The target is a YjcQ family protein from Faecalibaculum rodentium.

Target sequence: MSKTDLHVIVYKLLRYVYEFNRHGILPDLMNAHDLVPVPERYFNQAVRELSYGGFVRWTFLPCMEITLKGDEFLTENRQMQKARDFLGIEFEARLSGLFIQ

Starting nanobody (VHH), numbered sequentially along the chain: EVQLVESGGGLVQTGGSLRLSCTASGSLLNFFPIGWYRQVPGTQYELVAGIDIHDNIDYEDSVKGRFTISRDNAKNTLYLQMNSLKPEDTGMYYCAGLDAETVKDSWGQGTQVTVSS

Computed backbone of the complex, before any changes:
């Protein structure tokens, strides 16, 4: 896997939505660019995959919520598990850091 | 880019009805959500009603039961049926959505709705 692999980008974005939702927040995915520093076309393709796949739903424009299908995909899908292992503890620390006050 | 054009605004008395239309220059399915927003000049935009590509619908609490969002994908047109209008519904109404190709907001020019007491 690489940082521009579509599964890795989808994993990062879906984790971003999941973690914000756990904190009671509906995130704007455009604010995830620092977490997912990839060319715009890769970022946008991952957003399309999340939306068309039904893994997220759009609530108030441009905010998002993870679906039950998205939650199951994040935790049970083999490619999501591989993406998690590829990114390792550094990604976990960066993501956790978004919620430290 | 898909363009959005609103129509159907106007002056109406309290308790009256209006139907807003938003015509897209391409498919409405190009939008992850699309919806209606309103603004009194100098204030923040507020969501009135929205619909996503999976037909999930959200309404602002103050309009629920009075307003109905719908779409005709064959005509690429989004509608807002506004019933039991109140003076506080006065504002500029915008059709807006997130363009699936660019993943950026697309906004119409707005249509004025004025509800007199």
């Amino acid at each position: 896997m690489s940082k521009t692999d579509l599964h890795v980008i989808v994993y990062k974005l879906l984790r971003y939505v999941y973690e914000f939702n756990r904190h009671g927040i509906l995130p704007d995915l455009m604010n995830a660019h620092d977490l997912v520093p990839v060319p715009e076309r890769y970022f946008n393709q991952a957003v399309r995959e999340l939306s068309y796949g039904g893994f997220v739903r759009w609530t108030f424009l441009p905010c998002m919520e993870i679906t039950l299908k998205g939650d199951e995909f994040l935790t049970e899908n083999r490619q999501m598990q591989k993406a998690r292992d590829f990114l390792g503890i550094e990604f976990e620390a960066r993501l956790s850091g978004l919620f430290i006050q | 880019e898909v363009q959005l054009v609103e129509s159907g605004g106007g002056l109406v008395q309290t308790g009256g009805s209006l139907r807003l239309s938003c015509t897209a220059s391409g498919s409405l399915l190009n939008f992850f959500p699309i919806g209606w927003y309103r603004q009194v000049p100098g204030t923040q935009y507020e969501l009135v009603a929205g619909i996503d590509i999976h037909d999930n619908i959200d309404y602002e609490d103050s309009v629920k039961g009075r307003f109905t969002i719908s779409r005709d994908n064959a005509k690429n047109t989004l509608y807002l049926q506004m019933n039991s209008l109140k003076p506080e519904d006065t504002g500029m109404y915008y059709c807006a959505g997130l363009d699936a190709e660019t993943v950026k907001d697309s906004w119409g020019q707005g249509t004025q709705v004025t509800v007199s007491s």

All structures and changes in binding described here are predictions, not measurements.

The first design makes the change F32D in the binder's CDR1, and its predicted effect on binding is severely detrimental. F32 lies against target R48, S51, Y52 and W58, whereas the aspartate version cannot be placed on the target with any confidence. That leaves no new contacts to compare, but a short, charged side chain is probably a poor partner for this partly aromatic patch. The starting nanobody remains the parent sequence.

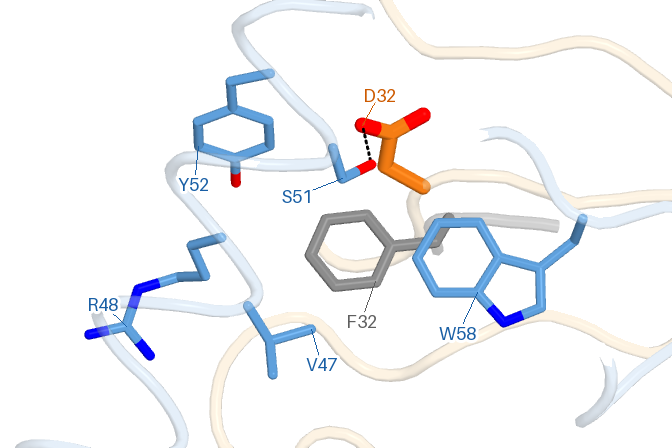
F32D beside target V47, R48, S51, Y52 and W58, with the old side chain in gray, the new one in orange and target residues in blue. In every panel, a dashed line is a polar contact in that particular model; the discussion ignores those that don't recur across predictions.

Once T102S is introduced in CDR3, the predicted interaction stays about as strong. Threonine only grazes target E40 and N44, and serine grazes N44 alone, so the missing methyl group seems to matter little. Binder L47 also loses its contact with target F60. The change is not kept.

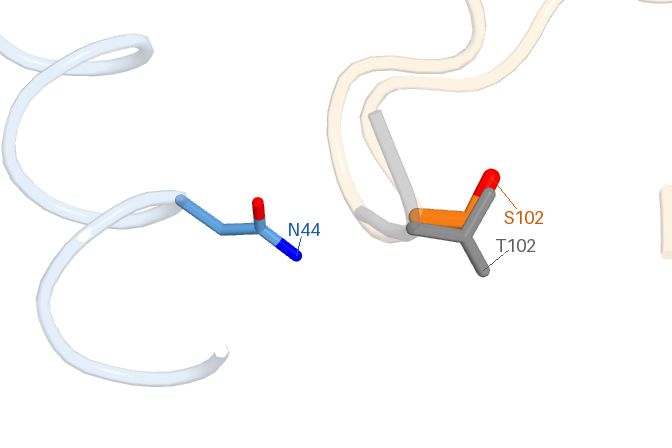
T102S next to target N44.

For F32L, predicted affinity goes up. Leucine keeps target S51 and Y52 but, in this model, gives up R48 and W58, while binder L47 comes away from target F60. Those losses do not explain a gain. Possibly a smaller, nonpolar side chain fits the patch more easily than a rigid ring, without aspartate's cost of burying a charge. F32L goes into the parent sequence.

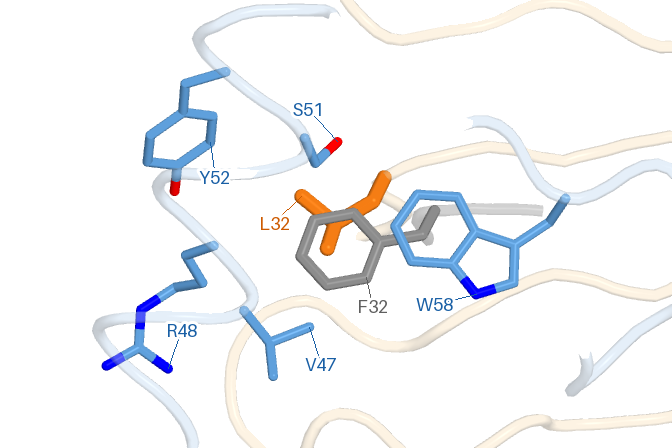
F32L among target V47, R48, S51, Y52 and W58.

The effect of D105L, in CDR3, on predicted binding is favorable. Aspartate rests against target P62, while leucine has no consistent partner in this model. Elsewhere, binder H54 trades target Y52 for G54, binder N56 meets target R57, and binder L98 reaches target L29. The benefit may come from removing a charge beside a nonpolar loop, or from the wider interface resettling. D105L is carried forward with F32L.

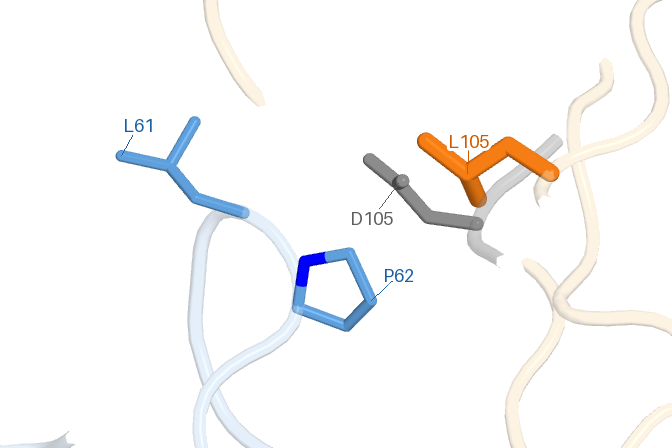
D105L near target L61 and P62.

With P33A introduced in CDR1, the modelled interaction strengthens. In the parent sequence proline contacts target W58, and alanine contacts both W58 and L61. A small side chain with a less constrained backbone may let CDR1 settle against both hydrophobic residues. The parent sequence now carries F32L, P33A and D105L.

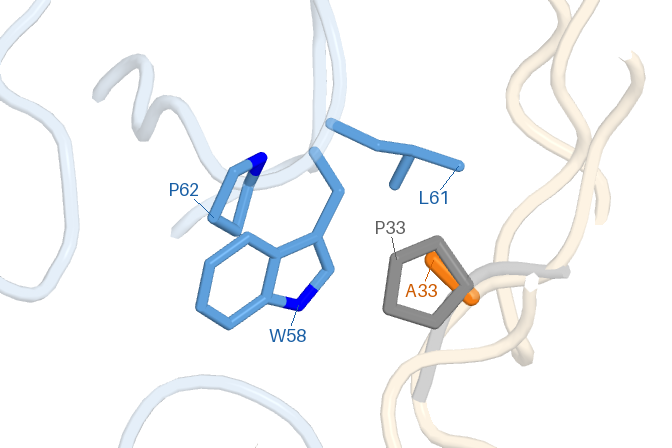
P33A with target W58, L61 and P62.

For K104R in CDR3, predicted affinity is essentially flat. Lysine forms a salt bridge with target E40, on a helix, and so does arginine. Either positive group appears to serve, and the parent sequence keeps lysine.

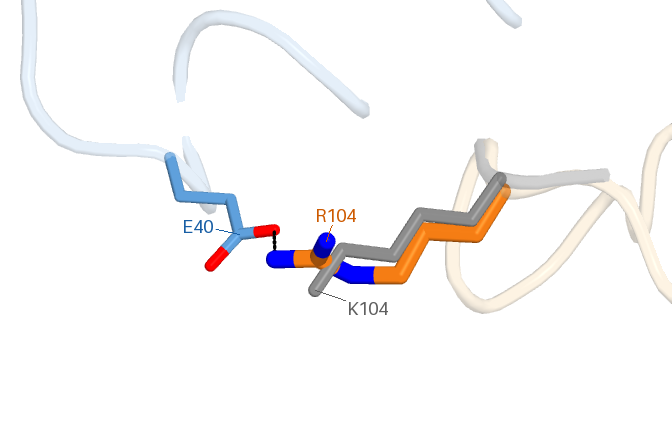
K104R and target E40.

The effect of L32D on computed binding is strongly detrimental. Leucine, which in the current parent sequence sits against target S51, Y52 and W58, gives way to an aspartate that only brushes S51 and W58. The backbone hydrogen bond from binder A100 to target R48 disappears too. Together with F32D, this suggests that the patch needs nonpolar cover and cannot repay the cost of stripping water from a carboxylate. Leucine stays.

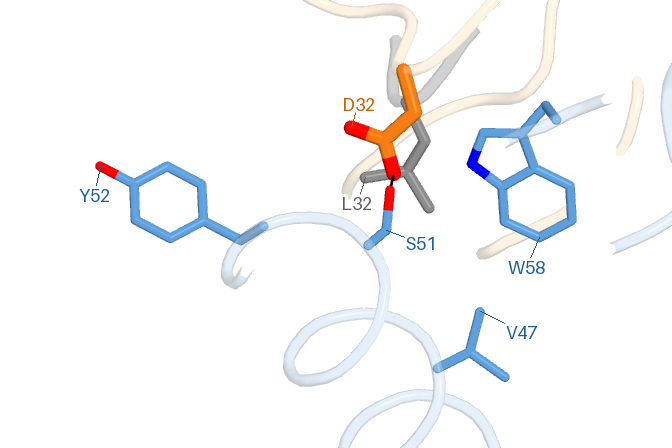
L32D among target V47, S51, Y52 and W58.

Once I34L is made in CDR1, the predicted interaction persists almost unaltered. Both isomers make only glancing contact with target L61. Binder L98 gains contact with that leucine as binder Y37 stops packing against it, and binder L105 picks up target P62. These shifts bring no clear net benefit, and the change is dropped.

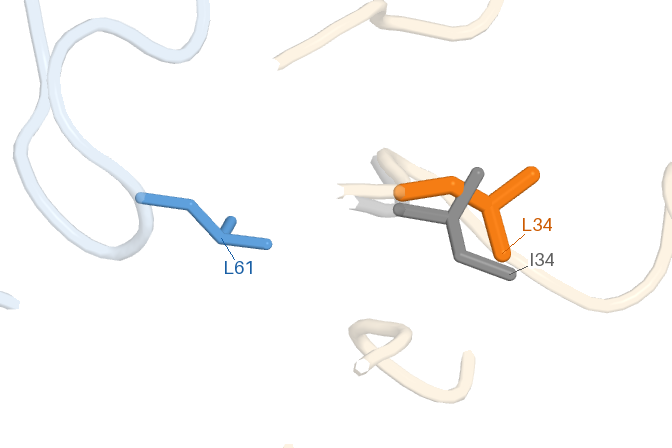
I34L beside target L61.

T102S, now tried on the parent sequence with three changes, leaves predicted affinity about level. Here both threonine and serine make a backbone hydrogen bond to target N44. A main-chain bond has no obvious need for threonine's methyl group, which may explain the tolerance. T102 is retained.

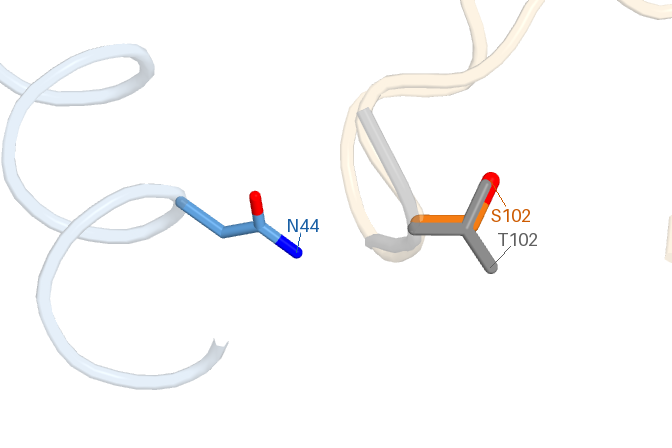
T102S with target N44.

The expected effect of L98I, in CDR3, on binding is roughly neutral. Leucine nestles against target L29, W58 and P62. Isoleucine keeps these and adds L61, while binder L105 gains target P62. This hydrophobic site seems to accept either branching pattern at the same volume, and the added contacts bring no evident advantage. The parent sequence keeps L98.

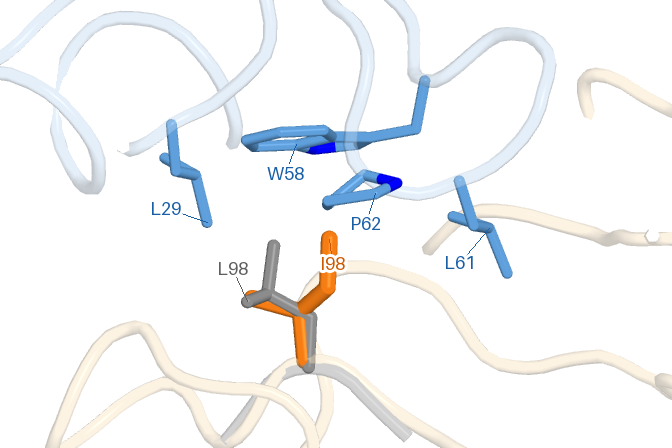
L98I among target L29, W58, L61 and P62.

When T102M is introduced, the modelled interaction holds about steady. Methionine is longer than threonine and has no hydroxyl, yet it preserves the backbone hydrogen bond to target N44 and finds no new partner. As with serine, the position appears to work through its main chain. The change is not adopted.

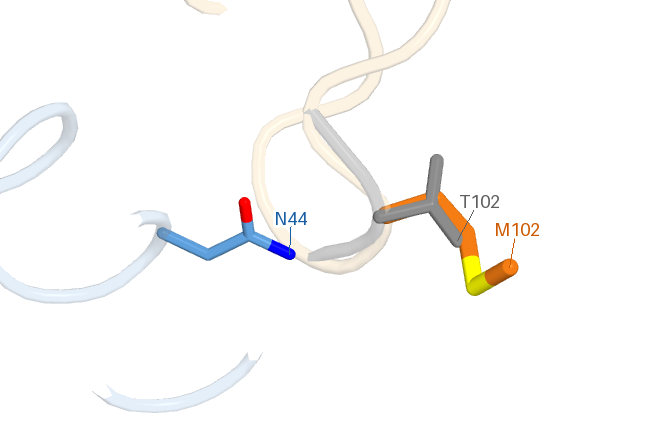
T102M next to target N44.

For E101Q in CDR3, computed affinity hardly moves. The backbone hydrogen bond to target R48 survives, and binder D58 gains a hydrogen bond to the backbone of target F60. You might expect a glutamate near an arginine to matter for its charge, but the neutral amide appears to do as well. E101 stays.

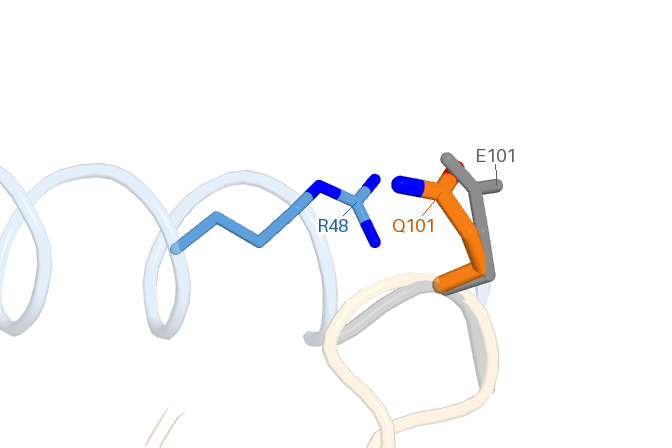
E101Q beside target R48.

The effect of L98F on predicted binding is severely detrimental. Phenylalanine touches the same target residues as leucine, namely L29, W58 and P62, so the contacts alone do not explain the drop. Since isoleucine is tolerated, a reasonable inference is that the larger, flat ring fits badly in a space suited to a medium aliphatic side chain. The parent sequence is unchanged.

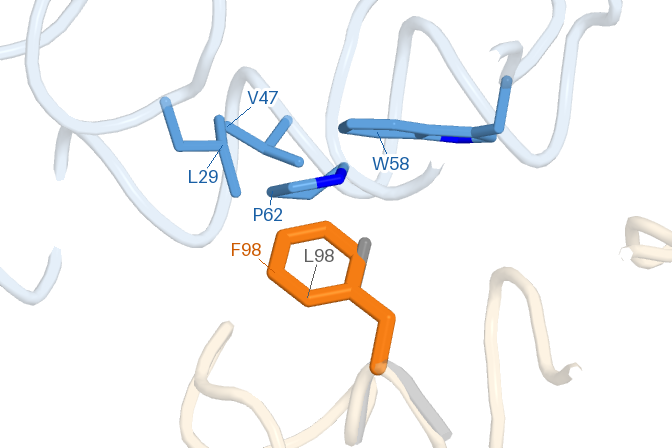
L98F among target L29, V47, W58 and P62.

Once I34Y is in place, the predicted interaction remains much as it is. Tyrosine, like isoleucine, only skims target L61. Binder D58 gains a hydrogen bond to the target F60 backbone and binder L98 meets target L61, while packing is lost between binder L32 and target W58 and between binder Y37 and target L61. Side chain 34 seems peripheral to the interface, and isoleucine is kept.

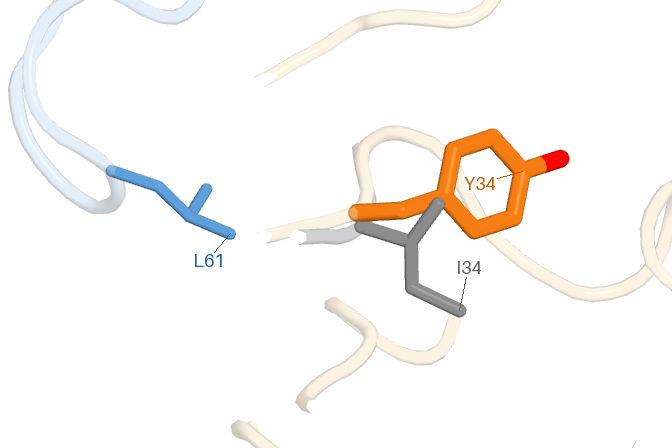
I34Y near target L61.

For L105Y, predicted affinity goes down. Leucine lightly touches target L61 and P62, whereas tyrosine presses against both and hydrogen bonds to the L61 backbone. The richer contacts do not account for the result. Since leucine also beats aspartate, one possibility is that holding a polar group against this nonpolar loop costs more than it returns. L105 stays.

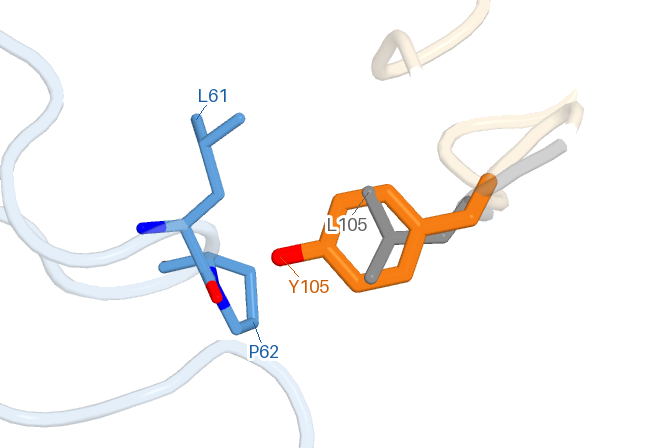
L105Y with target L61 and P62.

The computed effect of E101G on binding is about neutral. Even with the side chain gone, the backbone hydrogen bond to target R48 remains, and binder L98 adds a contact with target L61. This agrees with E101Q in suggesting that the main chain does the work here. The change is not carried forward.

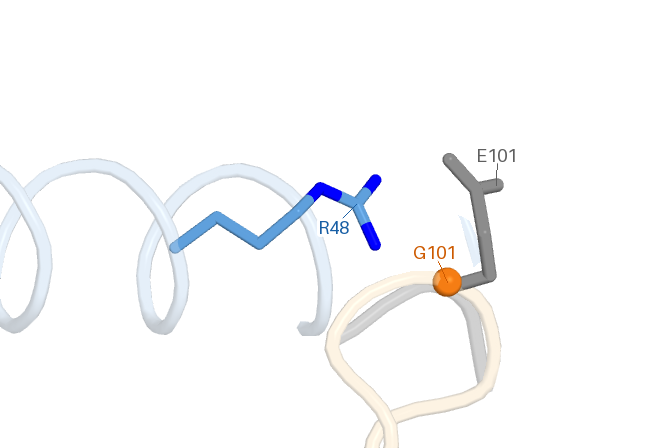
E101G next to target R48.

Once A33L is introduced, the predicted interaction weakens. Alanine contacts target W58 and L61, but leucine keeps only W58. Binder Y37, in the framework, loses both its packing against target L61 and its hydrogen bond to that residue's backbone, although binder L105 gains target P62. Alanine beats both proline and leucine, so space is probably tight, and leucine's bulk may push the target loop away from Y37. Alanine is retained.

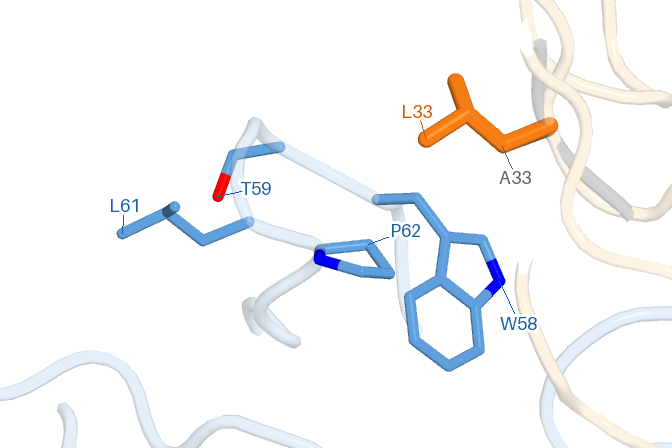
A33L among target W58, T59, L61 and P62.

The best design overall carries F32L, P33A and D105L. It is predicted to bind far better than the starting nanobody, and its interface is modelled with confidence.

Final sequence: EVQLVESGGGLVQTGGSLRLSCTASGSLLNFLAIGWYRQVPGTQYELVAGIDIHDNIDYEDSVKGRFTISRDNAKNTLYLQMNSLKPEDTGMYYCAGLDAETVKLSWGQGTQVTVSS

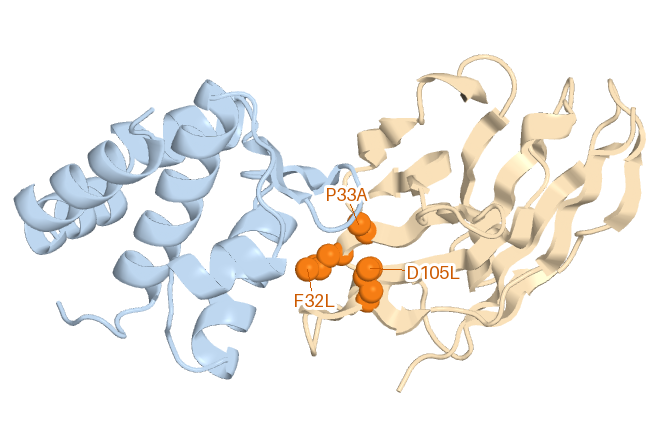
The whole final complex, with the target in pale blue, the binder in pale orange and side chains that differ from the start as orange spheres.

For this target, the predictions favor modestly sized nonpolar side chains around its Y52, W58, L61 and P62. That means leucine at binder position 32, against target S51, Y52 and W58, and alanine at 33, against W58 and L61. Binder position 98 suits leucine or isoleucine, against target L29, W58 and P62. At binder position 105, leucine does best of the residues tried, despite making little direct contact.

Around that core, binder residues 100 to 102 make backbone hydrogen bonds to target R48 and N44, and the side chains tried at 101 and 102 make little difference. Either lysine or arginine at binder position 104 pairs with target E40, and binder position 34 is also tolerant. The final model further places binder Y37 and L47 on the target's F60 and L61 loop, CDR2 along target S51 to W58, and binder V103 on target L29, N44 and V47, though these binder positions are untested.

The predictions argue against aspartate at binder position 32, a side chain as bulky as leucine at 33, phenylalanine at 98, and aspartate or tyrosine at 105. They favor matching size and polarity to each site over simply adding contacts.